# A nanobody interface on the strands of a cupin domain

The binder covered a surface of the target made mostly of β-strands, where aromatic side chains lay among charged residues and accessible backbone groups. The target was an (S)-ureidoglycine aminohydrolase cupin domain-containing protein from *Vigna*, and the binder was a nanobody.

Target sequence: MSNVIEKLGLKIIRNPPEEMLTELGVRQWTRWSCPPKSFHWIYGFKETCYILEGKVKITIKNESVEIVAGDLVVFPKGMSCTWDILVAVDKHFSYA

Starting binder sequence: QVQLQESGGGLVQAGGSLRLSCAVSGSISSLNAVDWYRQAPGKQRELVASLIDNDITHYADSVKGRFTITRDNAKNTVYLQMNSLKPEDTAVYYCHAYRVDDDDPTDYDEYWGQGTQVTVSS

Here is the predicted structure of the unmutated complex.
């Protein structure tokens, strides 16, 4: 069952059905992996990503949200955030 | 104040290679990321590659496996090695960087170079 969360400007669809992933073409998007690290990122473009593995805490100012395996996440253009990768991440992503 | 100066662009035949350089005035270690963008005529500027901190890399799908971003801290320079070039890689390539305020991560400075032309002929 999918669960949609809008928090800190992020749109998160937890555990979207495979049909949705197929219709969006997610499995054909670029793949990216990163071990546990903390870094800052500024989204020059809207990014949609699907988390295959991992756990990431996204912090904006003093507030945070976690994204985990099974999440489809939309980061809006202009978002400035800290990525704190708690469990090594593997994701598909696409720019809008 | 940080300034970025690109070099290494030029005319190259398809299948060839170029290495772009982005020289950073001031300390490169003060920057959170150094990126390469490109803009072809009639198209929007697109992210090509990012080097975050000193070791996290991110590439556009169209260049993954062909382009490599690296940095030389001793020379205060970031490089984009471009291999197996295609006519569709023809664009002005821009160096970009940002520095996030230590106390407020939503407060940041951005820096852009003036761009260097890469032309890939078939």
């Amino acid at each position: 069952m999918s669960n949609v969360i809008e928090k800190l400007g992020l749109k998160i669809i937890r555990n979207p059905p495979e049909e949705m992933l197929t219709e969006l073409g997610v499995r054909q998007w670029t793949r990216w992996s990163c071990p546990p690290k903390s870094f800052h990122w500024i989204y020059g473009f809207k990014e949609t990503c699907y988390i295959l593995e991992g756990k990431v805490k996204i912090t904006i100012k003093n507030e945070s949200v976690e994204i985990v395996a099974g999440d489809l996440v939309v980061f809006p253009k202009g978002m400035s955030c800290t990525w704190d990768i708690l469990v090594a991440v593997d994701k598909h992503f696409s720019y809008a | 104040q940080v300034q970025l100066q690109e070099s290494g662009g030029g005319l190259v035949q398809a299948g060839g290679s170029l290495r772009l350089s982005c020289a950073v005035s001031g300390s490169i270690s003060s920057l959170n990321a150094v990126d390469w963008y490109r803009q072809a005529p009639g198209k929007q500027r697109e992210l090509v590659a990012s080097l975050i901190d000193n070791d996290i890399t991110h590439y556009a799908d169209s260049v993954k496996g062909r382009f490599t971003i690296t940095r030389d801290n001793a020379k205060n320079t970031v490089y984009l090695q471009m291999n197996s070039l295609k006519p569709e890689d023809t664009a002005v390539y821009y160096c970009h960087a940002y520095r996030v305020d230590d106390d407020d991560p939503t407060d940041y400075d951005e820096y852009w170079g003036q761009g260097t032309q890469v032309t890939v002929s078939s």

Numbering is sequential along each chain and follows no antibody scheme. Initially, the binder's CDR2 loop lay against target W32, F39 and W41, while CDR3 met target H40, I42, K61 and S80. All structures and binding effects were computed rather than measured. Each design was made from, and compared with, the best so far, called the incumbent.

## CDR3 beside target H40 and I42

The first design changed Y to W at position 98, where tyrosine touched target I42 and hydrogen-bonded to the backbone of target H40. This amounted to a predicted downgrade to binding. No reliable binding orientation emerged, possibly because the larger indole did not fit.

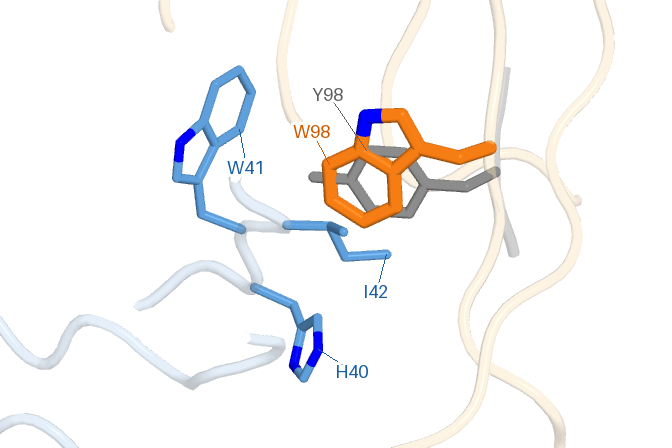
Y to W at position 98 near target H40, W41 and I42, with the old side chain gray, the new one orange and target residues blue. In every panel, a dashed line is a polar contact in that particular model; a bond that most other predictions lack is treated as absent in the text.

The same tyrosine lost its hydrogen-bonding hydroxyl in the change of Y to F at position 98. With this in the binder, predicted affinity held, and the incumbent stayed. Phenylalanine rested against target H40, W41 and I42, suggesting that the ring mattered more than the hydroxyl.

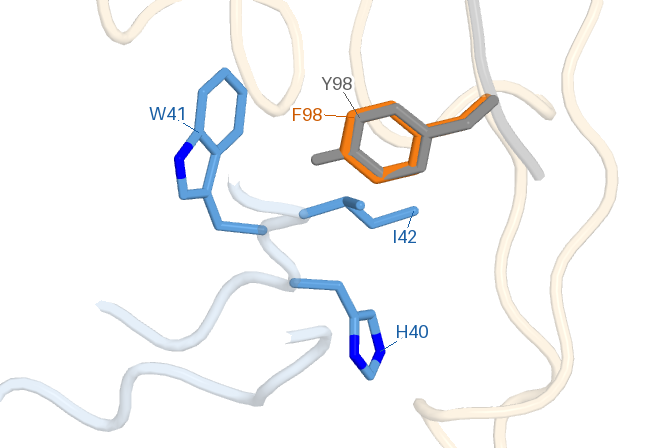
Y to F at position 98, beside target H40, W41 and I42.

## The target's aromatic cluster and K61 loop

The change of H to Q at position 58 replaced a ring that touched target W32, F93 and Y95 and hydrogen-bonded to the last. The design was predicted to bind on par with the incumbent and was not kept. Glutamine retained only the W32 contact, so histidine's other interactions apparently added little.

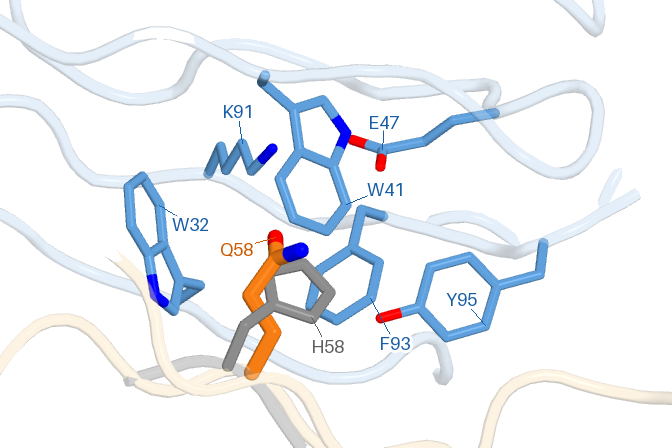
H to Q at position 58, among target W32, E47, F93 and Y95.

Next came D to L at position 104, where aspartate only grazed target K61. The modelled interface became neither stronger nor weaker, and the change was dropped. Leucine found no stable partner, as might be expected at a peripheral position.

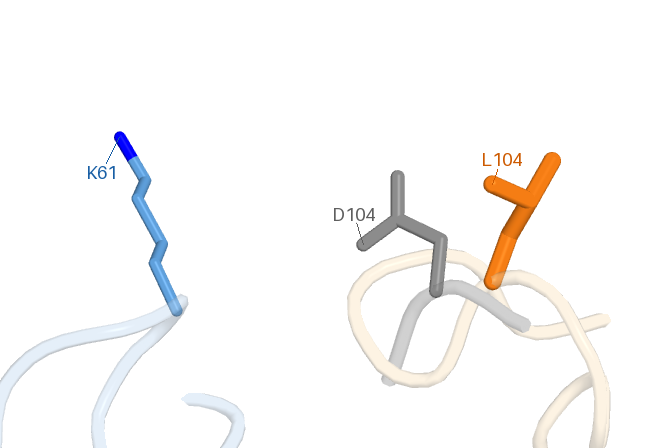
D to L at position 104, near target K61.

The change of T to H at position 106 altered a residue resting on target K61. The resulting sequence was predicted to bind more loosely. Its placement on the target was uncertain, leaving no contacts to explain the loss.

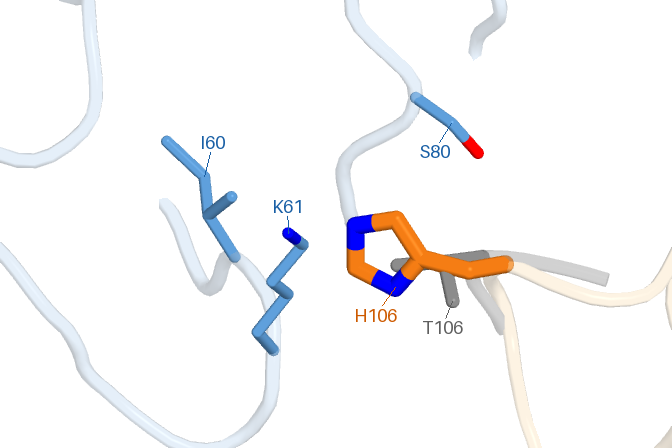
T to H at position 106, near target I60, K61 and S80.

One design combined Y to F at position 98 with P to D at position 105. Tyrosine had contacted target H40 and I42, while the proline backbone hydrogen-bonded to target H40 and S80. The pair was a predicted upgrade and became the incumbent. Binder F98 packed as it had alone. Binder D105 kept the backbone bond to target S80, touched C81, and hydrogen-bonded to the backbones of target K61 and T82 and the T82 side chain. Since phenylalanine alone had been neutral, the gain probably came from aspartate, which offers polar groups that proline lacks.

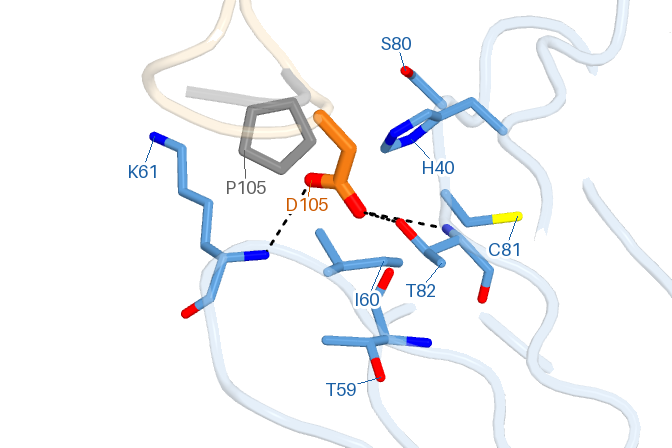
P to D at position 105, among target K61, S80, C81 and T82.

The next design paired D to N at position 53, which brushed target K37, S38 and F39, with F to Y at position 98, which lay on target H40, W41 and I42. With both in the binder, computed affinity held, and neither was retained. Binder N53 and Y98 hydrogen-bonded to the backbones of target S38 and H40, respectively, but binder D105 lost a bond to target T82, perhaps offsetting them.

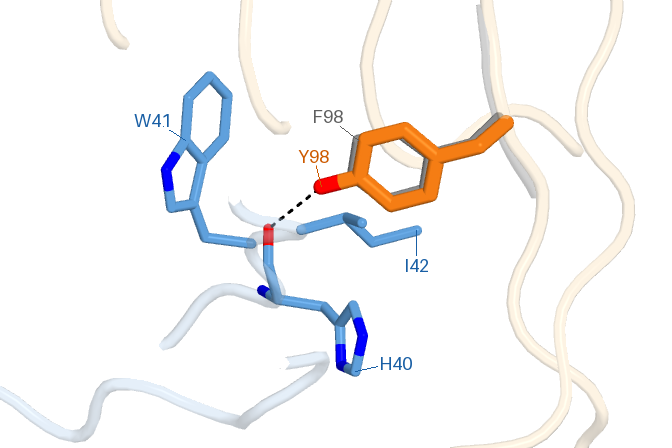
F to Y at position 98, beside target H40, W41 and I42.

The change of H to R at position 58 again replaced the ring against target W32, F93 and Y95. Predicted to be a better binder, this design became the incumbent. Arginine lay against target W32 and F93, hydrogen-bonded to Y95 and formed a salt bridge with E47. Its reach and positive charge probably outweighed any repulsion from nearby target K91.

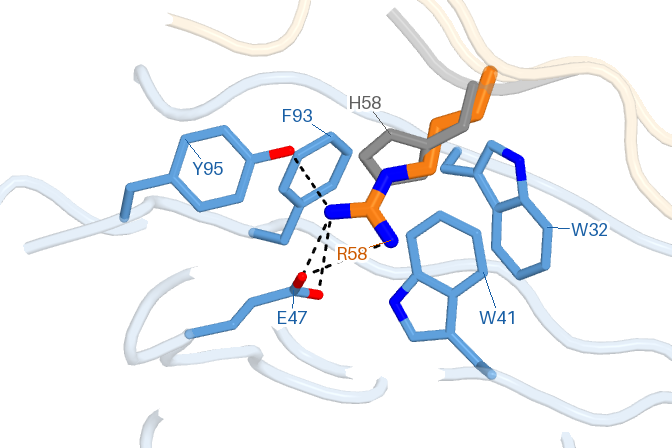
H to R at position 58, among target W32, E47, F93 and Y95.

## CDR2 along target W32 to F39

The change of I to P at position 56 removed a side chain nestled against target C34, K37 and F39. Under it, the modelled interface became far weaker. No dependable complex was obtained; proline may have distorted the backbone beside binder T57, which had hydrogen-bonded to target W32.

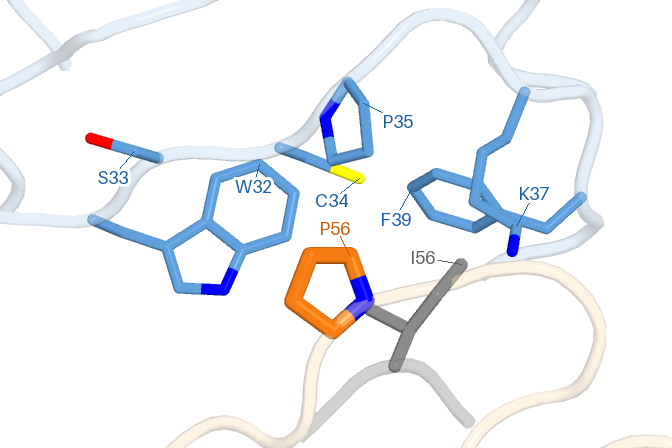
I to P at position 56, overlaid on the earlier design's pose near target W32, C34, K37 and F39.

Against those same three target residues, I to L at position 56 moved the side chain's branch point. This sequence was predicted to bind more loosely. Leucine kept all three partners and added target W32, while binder D53 gained a salt bridge to target K37. The contacts did not explain the loss, although isoleucine's shape may have fitted better.

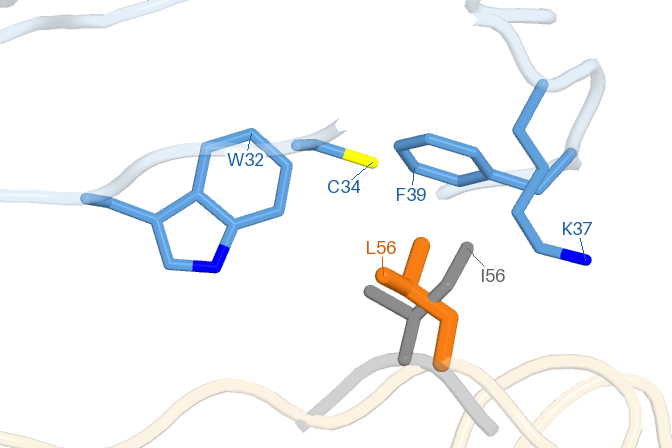
I to L at position 56, against target W32, C34, K37 and F39.

Another design joined T to K at position 57 with R to L at position 58. Threonine had made the backbone bond to target W32, and arginine the salt bridge to target E47. Together the changes were a predicted downgrade. Both interactions disappeared, leaving leucine on W32 and lysine scarcely reaching it, so either change could have been responsible.

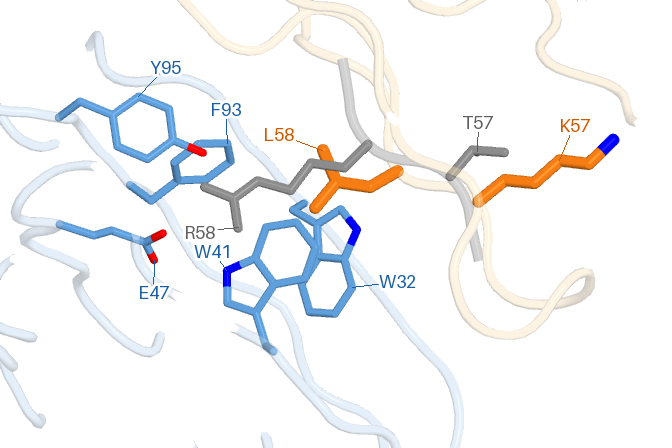
T to K at position 57 and R to L at position 58, near target W32, E47, F93 and Y95.

The change of I to D at position 56 introduced a carboxylate where isoleucine met target C34, K37 and F39. Predicted affinity fell sharply. The binder could not be placed with confidence, and the cost of burying a charge plausibly exceeded any attraction to target K37.

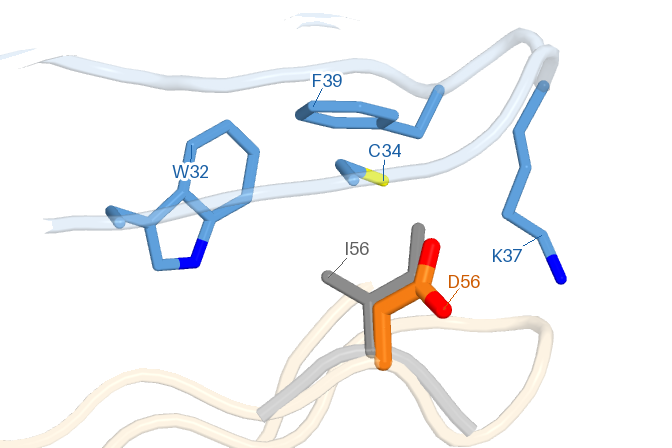
I to D at position 56, overlaid on the earlier design's pose near target C34, K37 and F39.

## Around target W41 and the flanks of CDR3

The change of Y to M at position 108 replaced a ring lying on target I42 and S80. The prediction was a much poorer binder than the incumbent. Methionine only skimmed I42, and binder N32 lost contact with target H40. A flexible chain probably could not cover the surface as the broad ring had.

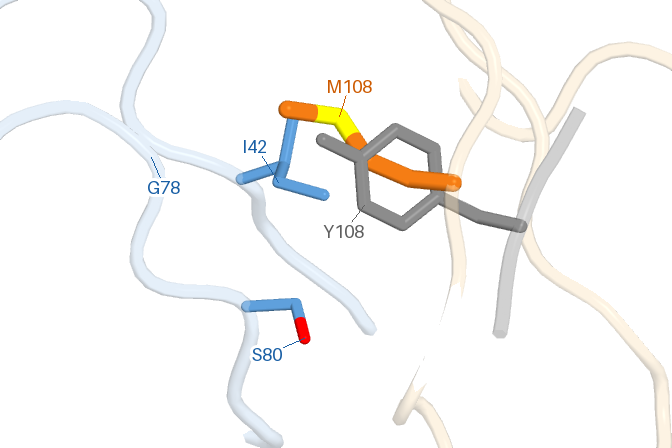
Y to M at position 108, near target I42, G78 and S80.

The change of T to H at position 106, still against target K61, was then repeated on the current incumbent. The modelled interface became neither stronger nor weaker, and threonine stayed. Histidine maintained the K61 contact, although binder N32 left target H40. The contrast with the earlier loss suggested that tolerance depended on context, perhaps on neighbouring binder D105.

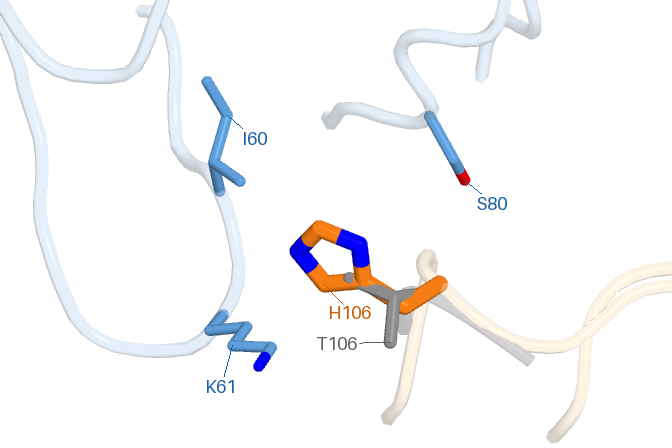
T to H at position 106, beside target I60, K61 and S80.

The change of S to L at position 50 enlarged a residue touching target W41. This sequence was expected to bind more loosely. Leucine still met W41, as binder A33 now did, so no lost contact accounted for the result; crowding was one possibility.

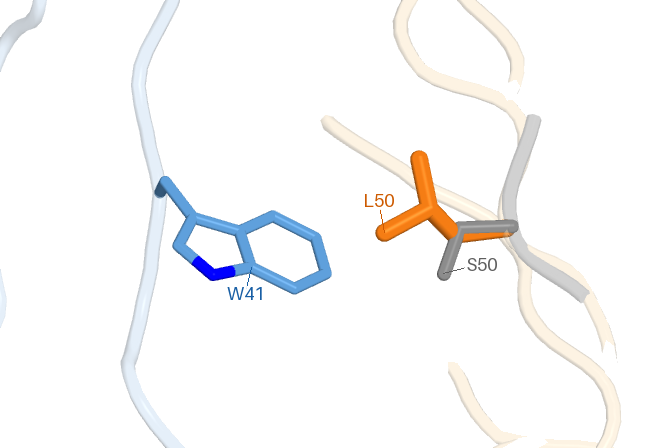
S to L at position 50, against target W41.

In CDR1, D to N at position 35 neutralized a residue in marginal contact with target W41. This was a predicted upgrade and gave a new incumbent. Asparagine remained marginal, but binder D104 gained a backbone-to-backbone hydrogen bond with target K61, and binder D105 settled against target T82. The benefit may have been indirect, or have come from removing a charge beside the tryptophan.

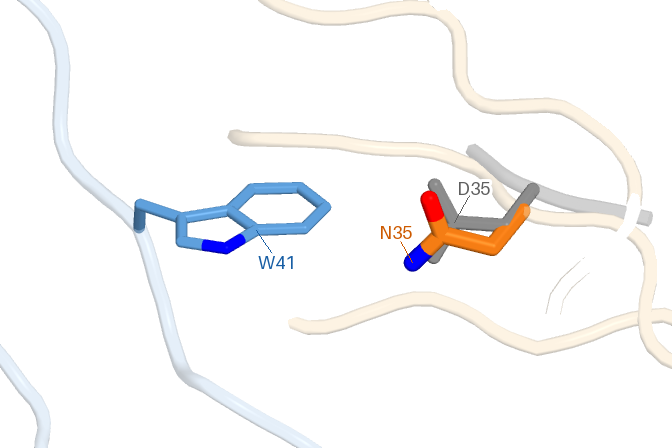
D to N at position 35, near target W41.

The change of V to S at position 100 placed a smaller, polar residue where valine leaned on target H40. Computed affinity fell. Serine still touched H40, but binder D104 lost its hold on target K61 and binder D105 its packing against target T82. Valine may therefore have braced the loop.

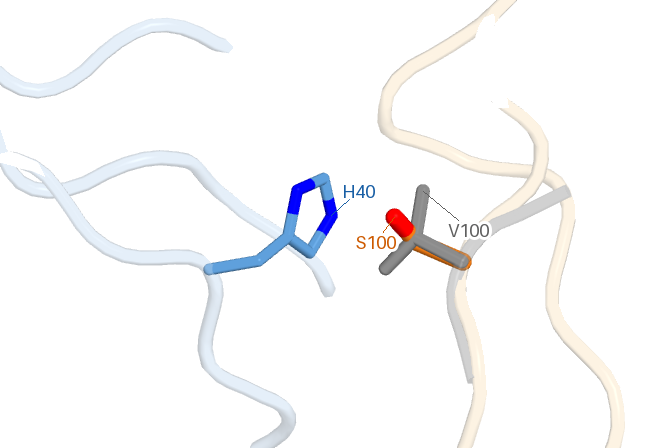
V to S at position 100, beside target H40.

## CDR2 and the interface rim

One design combined I to F at position 56, against target C34, K37 and F39, with E to Y at position 110, which had no persistent target contact. It was predicted to be a far poorer binder, and no trustworthy arrangement emerged. The sensitivity of position 56 made phenylalanine a plausible cause, but neither change was tested alone.

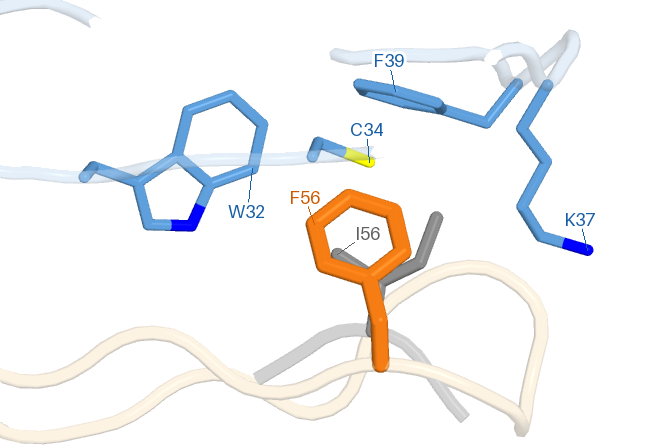
I to F at position 56, overlaid on the earlier design's pose near target C34, K37 and F39.

Another paired Y to L at position 59, which lightly touched target T30 and F93, with D to T at position 104, which lay against target K61 and shared a backbone bond with it. The modelled interface became weaker. Leucine only brushed target T30, threonine had no lasting partner, and binder D105 stopped packing against target T82. Loosening of CDR3 may have contributed, although the two changes could not be separated.

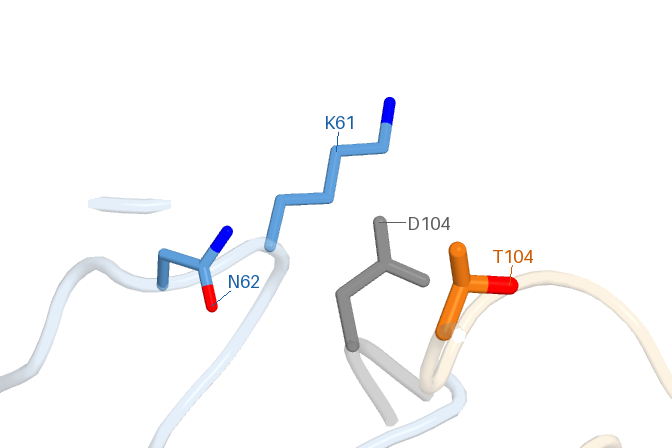
D to T at position 104, near target K61 and N62.

## The interface as a whole

The best design carried D to N at position 35, H to R at position 58, Y to F at position 98 and P to D at position 105. It was predicted to bind far better than the starting nanobody, with moderate confidence in the modelled interface.

Final binder sequence: QVQLQESGGGLVQAGGSLRLSCAVSGSISSLNAVNWYRQAPGKQRELVASLIDNDITRYADSVKGRFTITRDNAKNTVYLQMNSLKPEDTAVYYCHAFRVDDDDDTDYDEYWGQGTQVTVSS

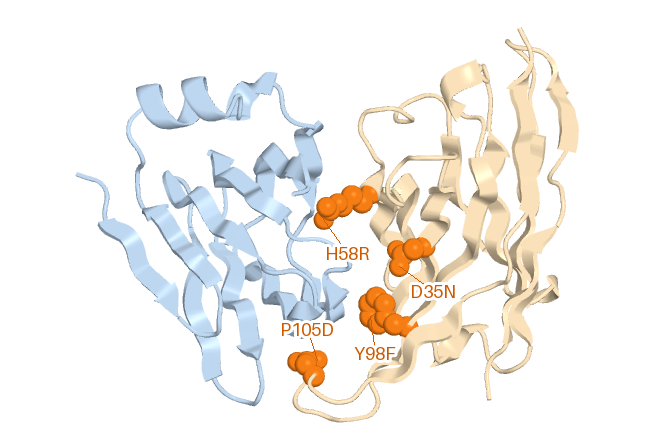
The final complex, with the target pale blue, the binder pale orange and side chains that differ from the start as orange spheres.

In CDR2, the predictions favored isoleucine at position 56 against target C34, K37 and F39, and arginine at 58 reaching across the target's aromatic cluster to E47. In CDR3, they favored phenylalanine or tyrosine at 98, valine at 100 against target H40, a hydrogen-bonding aspartate at 105 near target T82, and the tyrosine ring at 108 over target I42 and S80. Beside target W41, they preferred a small serine at 50 and an uncharged asparagine at 35.

The predictions argued against replacing binder I56, especially with proline or aspartate, against added bulk at 50 or 98, and against exchanging the ring at 108 for a flexible chain. Additional contacts alone did not ensure better predicted binding; the clearest structural gains came where a side chain's reach and polarity matched a particular partner on the target.